Fitting an antibody to the strands and loops of YajC

How does an antibody grip a surface where positive charges, negative charges and greasy side chains sit close together? That is the problem at this site on YajC, a preprotein translocase subunit from Anaerococcus. Covering its hydrophobic groups also means finding partners for the polar groups that lose their water.

The target sequence, which may be a single domain: MLMKLEYIILIILLFGFYEKSLKDNKIHRKNREYVNDNLKVGSKITTFSGIIGEVTNIQGEVVTILSGEYDSATKLKIKKSEIENILS

The starting antibody Fv: VH: QVQLQQPGAELVRPGASVKLSCKASGYTFTKRYINWFKQRPDQGLEWIGRILPLDGEAHYNQKFKDKAILTVDRSSSTAYMQLSSLTSEDSAVYYCTRDDYSLFSGYLSDYWGQGTSVTVSS VL: DVVMTQTPLSLPVSLGDQASISCRSSQTLVDNNGNTYLHWYLQKPGQSPKLLIYKVSNRASGVPDRFSGSGSGTDFTLKISRVEAEDLGVYFCSQALQLPKTFGGGTKLEIK

Here is the predicted structure of the unmutated complex.
Amino acid sequence: MLMKLEYIILIILLFGFYEKSLKDNKIHRKNREYVNDNLKVGSKITTFSGIIGEVTNIQGEVVTILSGEYDSATKLKIKKSEIENILS
Amino acid sequence: QVQLQQPGAELVRPGASVKLSCKASGYTFTKRYINWFKQRPDQGLEWIGRILPLDGEAHYNQKFKDKAILTVDRSSSTAYMQLSSLTSEDSAVYYCTRDDYSLFSGYLSDYWGQGTSVTVSS
Amino acid sequence: DVVMTQTPLSLPVSLGDQASISCRSSQTLVDNNGNTYLHWYLQKPGQSPKLLIYKVSNRASGVPDRFSGSGSGTDFTLKISRVEAEDLGVYFCSQALQLPKTFGGGTKLEIK
Repeated sequence: MLMKLEYIILIILLFGFYEKSLKDNKIHRKNREYVNDNLKVGSKITTFSGIIGEVTNIQGEVVTILSGEYDSATKLKIKKSEIENILS
Repeated sequence: QVQLQQPGAELVRPGASVKLSCKASGYTFTKRYINWFKQRPDQGLEWIGRILPLDGEAHYNQKFKDKAILTVDRSSSTAYMQLSSLTSEDSAVYYCTRDDYSLFSGYLSDYWGQGTSVTVSS
Repeated sequence: DVVMTQTPLSLPVSLGDQASISCRSSQTLVDNNGNTYLHWYLQKPGQSPKLLIYKVSNRASGVPDRFSGSGSGTDFTLKISRVEAEDLGVYFCSQALQLPKTFGGGTKLEIK
């Protein structure tokens, strides 16, 4: 069966998407492991949605953060998986 | 003007309990942590814990977990620390402080009470 | 817990001298954004501690410019260029990166 150039290009694109997907999954898994290993009460964190706060309580996969400043400060419950970075 | 008022001294017997007060004024009491520190003569400061008056949630230094209980009375803007089973090792000056709550300040204690001197004597 | 080590424990000086106080932490005090959470407090005789320097080198309100802080990572220094009588007392370094909050053992600045 004769392979056309367009099939070769499609195969290359599919391999590229596959390799990118594997790399992204590994990066996301490492981030979750880092957060699980280092998150504690008092950690300052950011979420993927851009919320910034200080962890006040951890109950399994639910994390309570104090967000906002001074009189506007409030407690929010977030999923641990929403935590992008531990700033400190 | 931010102020944290503490009584000057307490004399207590070994084995007893004492409840230290810290009356806050000049800011929104519910939205800032109140910390407690212990200072013995010729020693550094030790962090006992902190409490958020908004909901009364407290965090403790593991060293003091069985010694100190932090509470608040929101109606009087007063934080309390109860010390139990007092021994001579508990004789110290105890400070309450307010945290500066900002992402980039860390756990900065920007206002301090005058301290309460606790003396445990038989 | 982060251990904070201050040296010297006692620093006798003459008025007008330069004084230098060292503080070392058992681990880095730098967060992921490059902020360093090392603070200095002064406790004058009979008084509660007062904030002197925050985040290594920033003077608190009302602190004279003869006070300066420096350092990075785990090694920090507080300098007083010309010691005055009002500067006498005990100096503490403090880490504010993580709980529990921890302090150095203190350095007593006194007249020799």

All structures and changes in binding here are computed, with nothing measured in the lab. Numbering runs sequentially along each chain. Antibody residues are marked heavy or light, and the rest belong to the target. Each variant is compared with the parent sequence, the best design so far.

What happens with heavy R50Y, light N32V and light L99S? Heavy Arg50 forms a salt bridge with Glu54, light Asn32 hydrogen-bonds to the backbone of Ile86 and Leu87, and light Leu99 rests on Gly42. The variant underperforms badly in silico, with no reliable placement on the target. Losing the charge pair is a plausible cause, though any of the mutations could contribute.

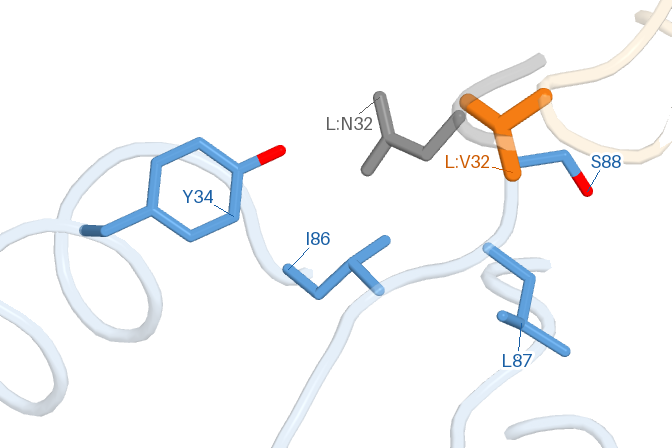
Light N32V near Ile86, Leu87 and Ser88, with the old side chain gray, the new one orange and target residues blue. Here and below, any dashes link polar atoms that lie close in one sampled model; the text counts only contacts that most of the models share.

How about heavy Y33F, E57R and L103V? Heavy Tyr33 grazes Thr56 and Leu66, heavy Glu57 engages Thr56 and pairs with Lys75, and heavy Leu103 packs against Lys44 and Ile52. This is a much poorer predicted binder, and its pose is uncertain. Arginine may repel Lys75, while the shorter valine may leave a gap.

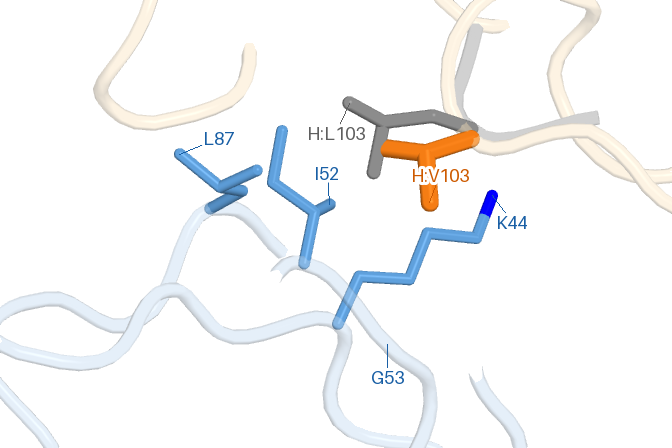
Heavy L103V with target Lys44, Ile52, Gly53 and Leu87.

Is there room for heavy Y33K, heavy S102R and light L99M? Heavy Tyr33 brushes Thr56 and Leu66, heavy Ser102 just reaches Glu69, and light Leu99 covers Gly42. The combination is predicted to be very damaging. No dependable complex emerges, so we cannot tell whether added charge or altered shape is responsible.

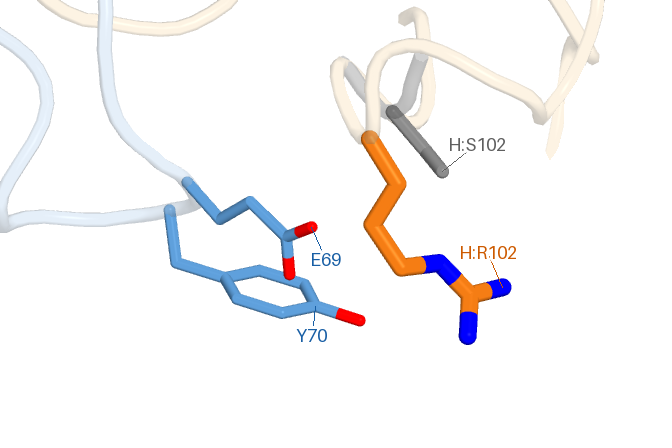
Heavy S102R beside target Glu69 and Tyr70.

What does heavy K31R do alone? The lysine lies against Asp71 and hydrogen-bonds to the backbone of Ala73. The mutation is predicted to be harmless but brings no gain, so the parent stays. Arginine makes the same contacts, as might be expected of another long, positive side chain.

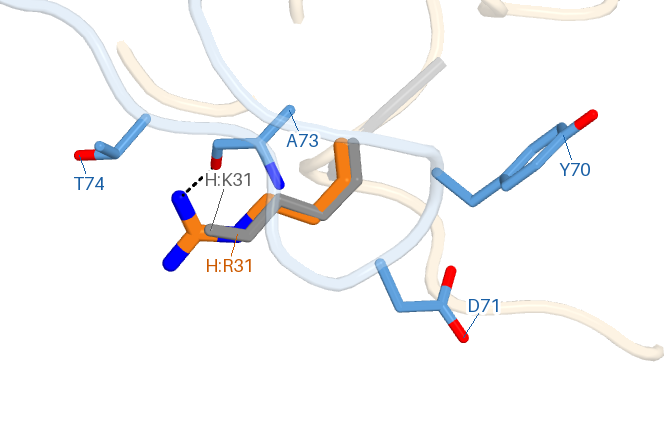
Heavy K31R near target Tyr70, Asp71 and Ala73.

How does the third heavy loop respond to D100N, Y101F and G106L? Heavy Asp100 skims Tyr70, and heavy Gly106 skims Lys44. Heavy Tyr101 packs on Leu66, Gly68 and Glu69 and hydrogen-bonds to the Leu66 backbone. Predicted binding is about unchanged. The asparagine remains peripheral, and the leucine reaches Lys44 and Glu54. The phenylalanine loses the bond to Leu66 but adds packing on Ala73 and a backbone hydrogen bond with Tyr70. Gains and losses may cancel.

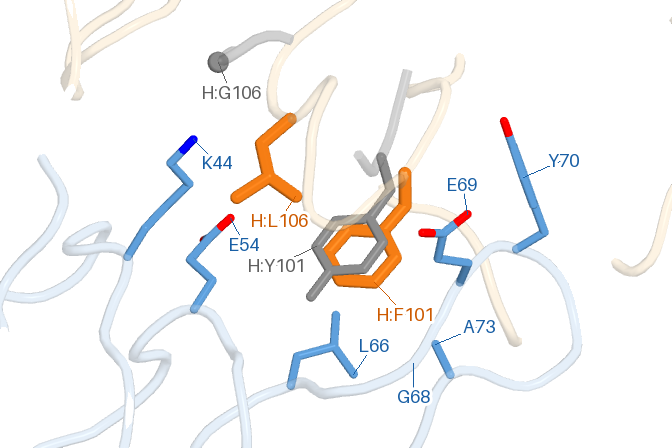
Heavy Y101F and G106L among target Lys44, Glu54, Leu66, Tyr70 and Ala73.

And light D31H, where the aspartate sits against Leu87 and Ser88? It is computed to be unfavorable, and the binding position becomes unclear. The ring may fit poorly, or the aspartate may help shape its loop, but the contacts do not settle it.

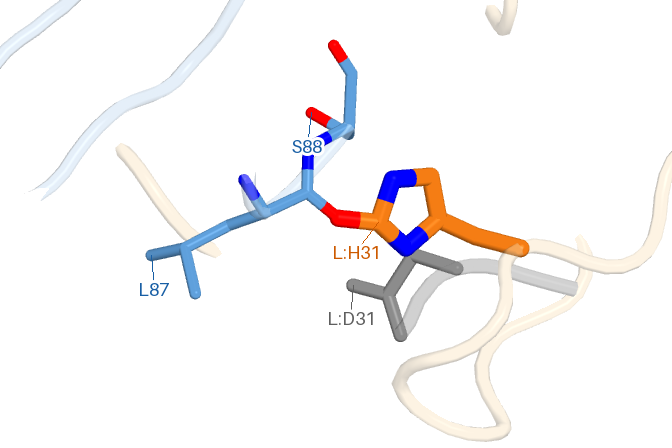
Light D31H next to target Leu87 and Ser88.

What comes of heavy T28I with Y101R? Heavy Thr28 hydrogen-bonds to Asp71, while heavy Tyr101 lies along Leu66, Gly68 and Glu69. The pair is predicted to be tolerated, without displacing the parent. Isoleucine trades the hydrogen bond for packing on Asp71. Arginine packs on Leu66, Tyr70 and Ala73 and bonds to Tyr70 backbone to backbone. With tyrosine, phenylalanine and arginine all accommodated, this position seems to need bulk more than a particular end group.

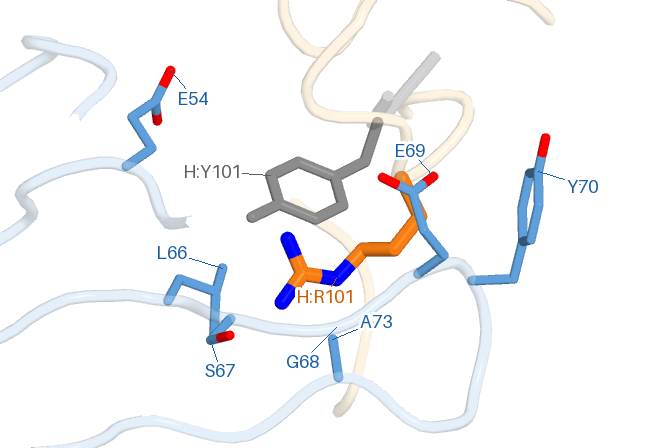
Heavy Y101R with target Leu66, Tyr70 and Ala73.

How do heavy E57D and Y107E fare? Heavy Glu57 reaches Thr56 and Lys75, and heavy Tyr107 leans on Glu54. The variant underperforms in silico and has no trustworthy pose. Aspartate may be too short to keep both partners, and the new glutamate could repel Glu54.

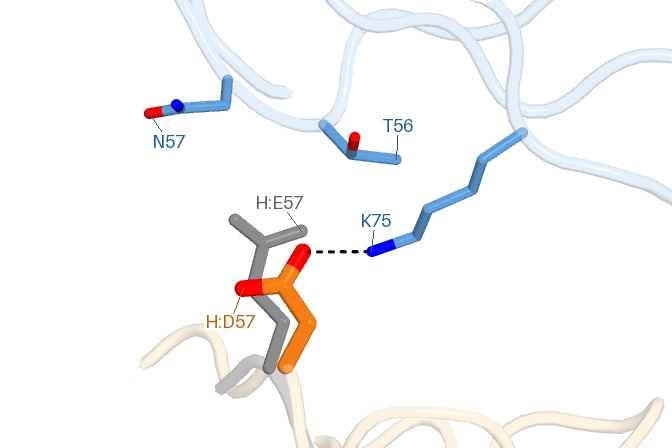
Heavy E57D near target Thr56, Asn57 and Lys75.

What about heavy Y33K by itself, given how lightly the tyrosine touches Thr56 and Leu66? It is predicted to be severely harmful, leaving the antibody without a convincing placement. This mutation could therefore account for the earlier result in which it appeared. A flexible, charged chain probably substitutes poorly for a ring beside Leu66.

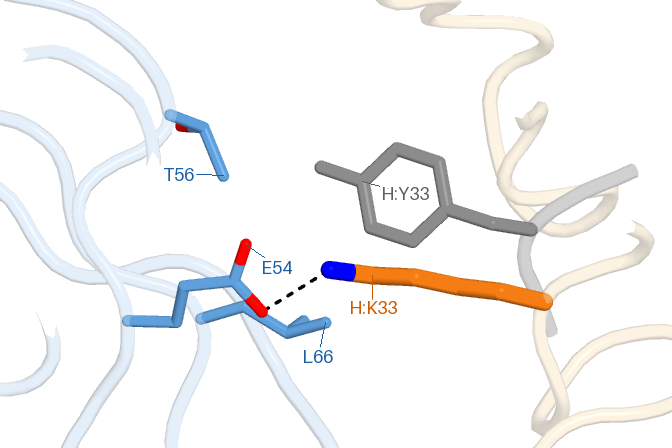
Heavy Y33K with target Glu54, Thr56 and Leu66.

What if heavy Y33F joins heavy L52Q and L54E? Heavy Tyr33 grazes Thr56 and Leu66, heavy Leu52 grazes Leu66 and Lys75, and heavy Leu54 has no steady partner. This is a better predicted binder and becomes the parent sequence. The phenylalanine packs on Leu66 and the glutamine hydrogen-bonds to Lys75, while the glutamate finds no lasting contact. Elsewhere, heavy Phe104 meets Glu69 and the light Ala96 backbone bonds to Lys44, though heavy Thr28 and Lys31 lose their hydrogen bonds. Matching nonpolar to nonpolar and polar to charged probably helps, but the credit cannot be divided.

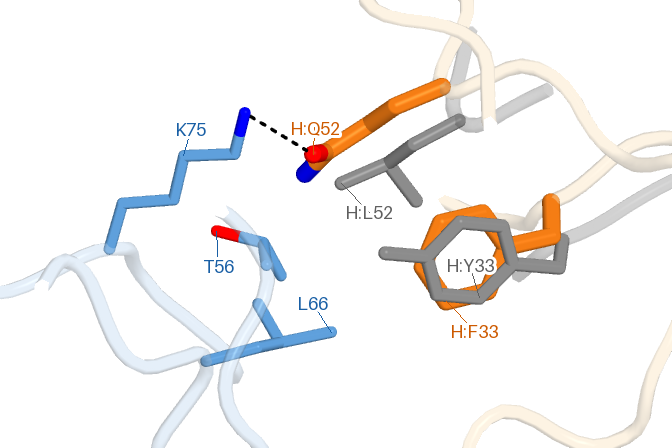
Heavy L52Q and Y33F near target Thr56, Leu66 and Lys75.

Where do light N32G and N33Y lead? Both asparagines touch Leu87, and light Asn32 also bonds to the backbone there and at Ile86. The pair is predicted to be advantageous and is carried forward. Glycine gives up the Ile86 bond but keeps the one to Leu87, which needs no side chain. Tyrosine spreads across Thr46, Ile52 and Leu87. Covering that largely hydrophobic patch is a likely benefit, perhaps aided by glycine's flexibility.

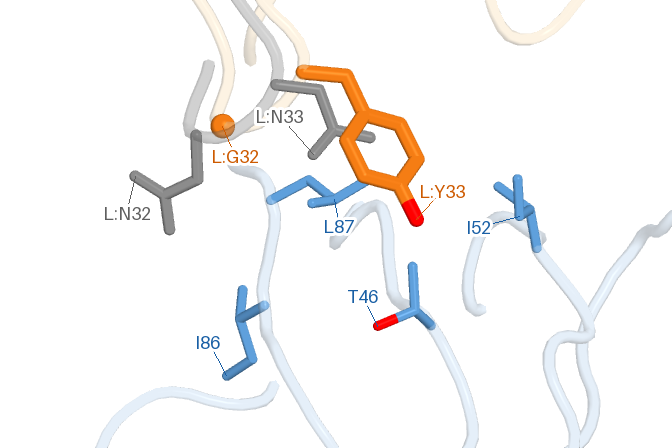
Light N33Y and N32G with target Thr46, Ile52, Ile86 and Leu87.

Does heavy D99S matter, when the aspartate has no steady target contact? The variant outperforms its parent in silico and takes its place. Serine makes no steady contact either, but the surroundings shift. Heavy Asp100 now packs on Tyr70 as heavy Arg32 leaves it, heavy Phe104 moves from Glu69 to Ile52, heavy Ser102 loses a hydrogen bond to Glu69, and heavy Glu57 settles against Thr56. The effect is presumably indirect, through the shape of the third heavy loop.

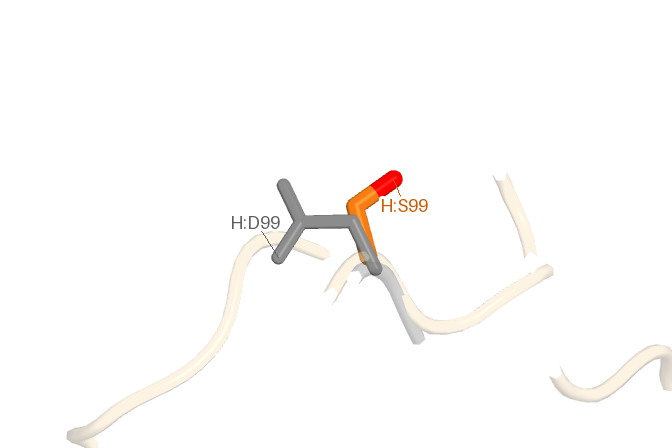
Heavy D99S, with no target residue close enough to draw.

What follows from heavy R32N, heavy F104Y and light G32D? Heavy Arg32 now pairs with Asp71, heavy Phe104 packs on Lys44 and Ile52, and light Gly32 bonds to the Leu87 backbone. The set is computed to be strongly unfavorable, with no credible pose. Removing a salt bridge and adding polar groups beside hydrophobic residues could both be costly.

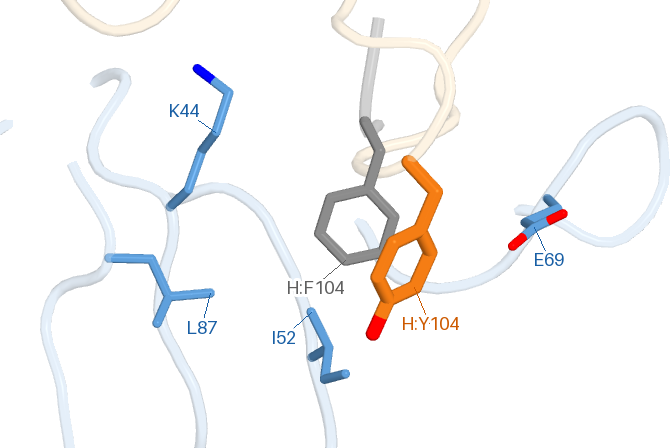
Heavy F104Y near target Lys44, Ile52, Glu69 and Leu87.

How do heavy R50S, heavy Y107W and light Q98D play out? Heavy Arg50 pairs with Glu54, heavy Tyr107 covers Glu54 and Leu66, and light Gln98 only brushes Lys40 and Ser88. The result is a far poorer predicted binder whose position is unresolved. Glu54 again loses its charge partner, and tryptophan may crowd it, though neither effect is isolated.

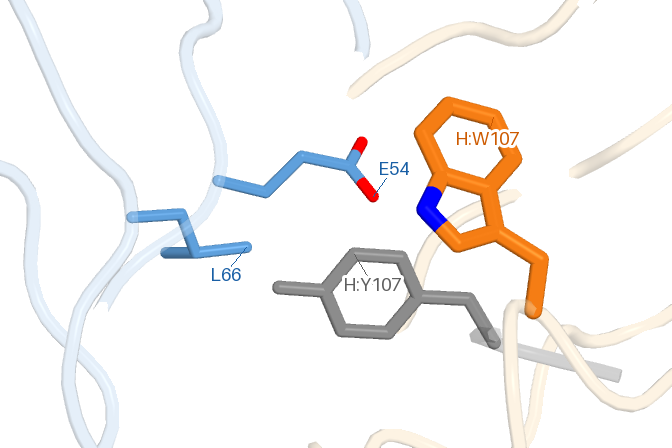
Heavy Y107W laid onto the parent's pose, beside target Glu54 and Leu66.

What of heavy K31Q with light L97Y? Heavy Lys31 now hardly reaches Asp71, and light Leu97 rests on Ser88. Together they are predicted to be highly damaging, and no clear pose forms. The modest original contacts do not explain so large a drop.

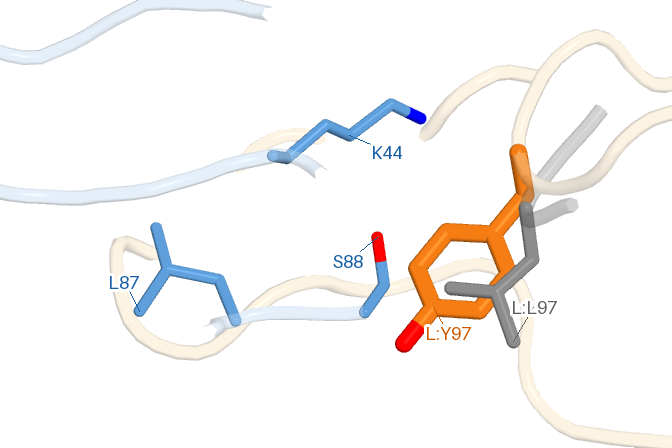
Light L97Y with target Lys44, Leu87 and Ser88.

How does the interface take heavy K31Y, heavy Y107F and light D31G? Heavy Lys31 skims Asp71, heavy Tyr107 packs on Glu54 and Leu66, and light Asp31 touches Leu87. The variant underperforms sharply in silico and cannot be placed reliably. Losing light Asp31 is one suspect, since histidine there was also unfavorable.

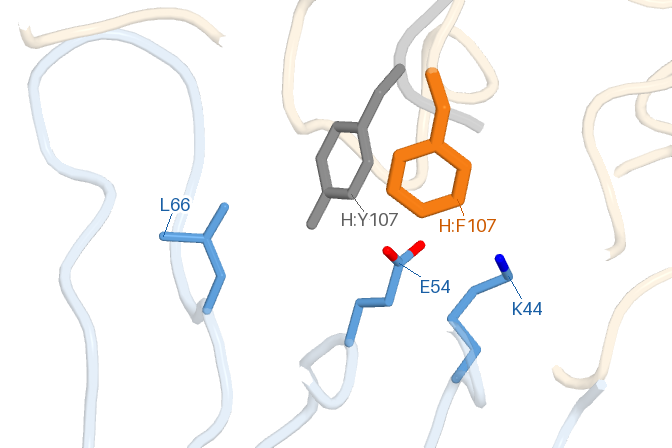
Heavy Y107F laid onto the parent's pose, near target Lys44, Glu54 and Leu66.

The best design overall carries heavy Y33F, L52Q, L54E and D99S with light N32G and N33Y. It is a far better predicted binder than the start, although confidence in its modelled interface is only moderate.

Its sequence: VH: QVQLQQPGAELVRPGASVKLSCKASGYTFTKRFINWFKQRPDQGLEWIGRIQPEDGEAHYNQKFKDKAILTVDRSSSTAYMQLSSLTSEDSAVYYCTRSDYSLFSGYLSDYWGQGTSVTVSS VL: DVVMTQTPLSLPVSLGDQASISCRSSQTLVDGYGNTYLHWYLQKPGQSPKLLIYKVSNRASGVPDRFSGSGSGTDFTLKISRVEAEDLGVYFCSQALQLPKTFGGGTKLEIK

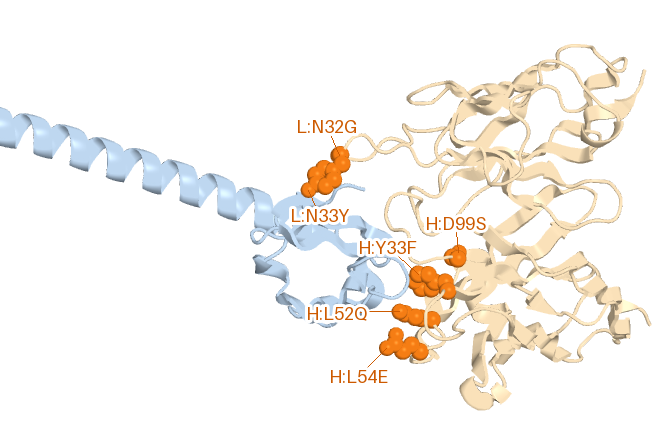
The final complex, with the target pale blue, the antibody pale orange and mutated side chains as orange spheres.

For this target, the predictions favor opposite charges facing the charged residues: heavy Arg50 at Glu54, heavy Arg32 at Asp71, and heavy Asp55 and Glu57 at Lys75, supported by polar heavy Gln52. They favor rings and bulky side chains over the hydrophobic patches: heavy Phe33, Tyr101 and Tyr107 on Leu66, heavy Leu103 and Phe104 on Ile52 and Lys44, and light Tyr33 across Thr46, Ile52 and Leu87. Behind the contact surface, serine is preferred to aspartate at heavy position 99.

The clearest things to avoid are lysine at heavy position 33 and histidine at light position 31. Replacing heavy Arg50, Glu57 or Tyr107 also looks risky in these predictions, though each was changed only alongside other mutations.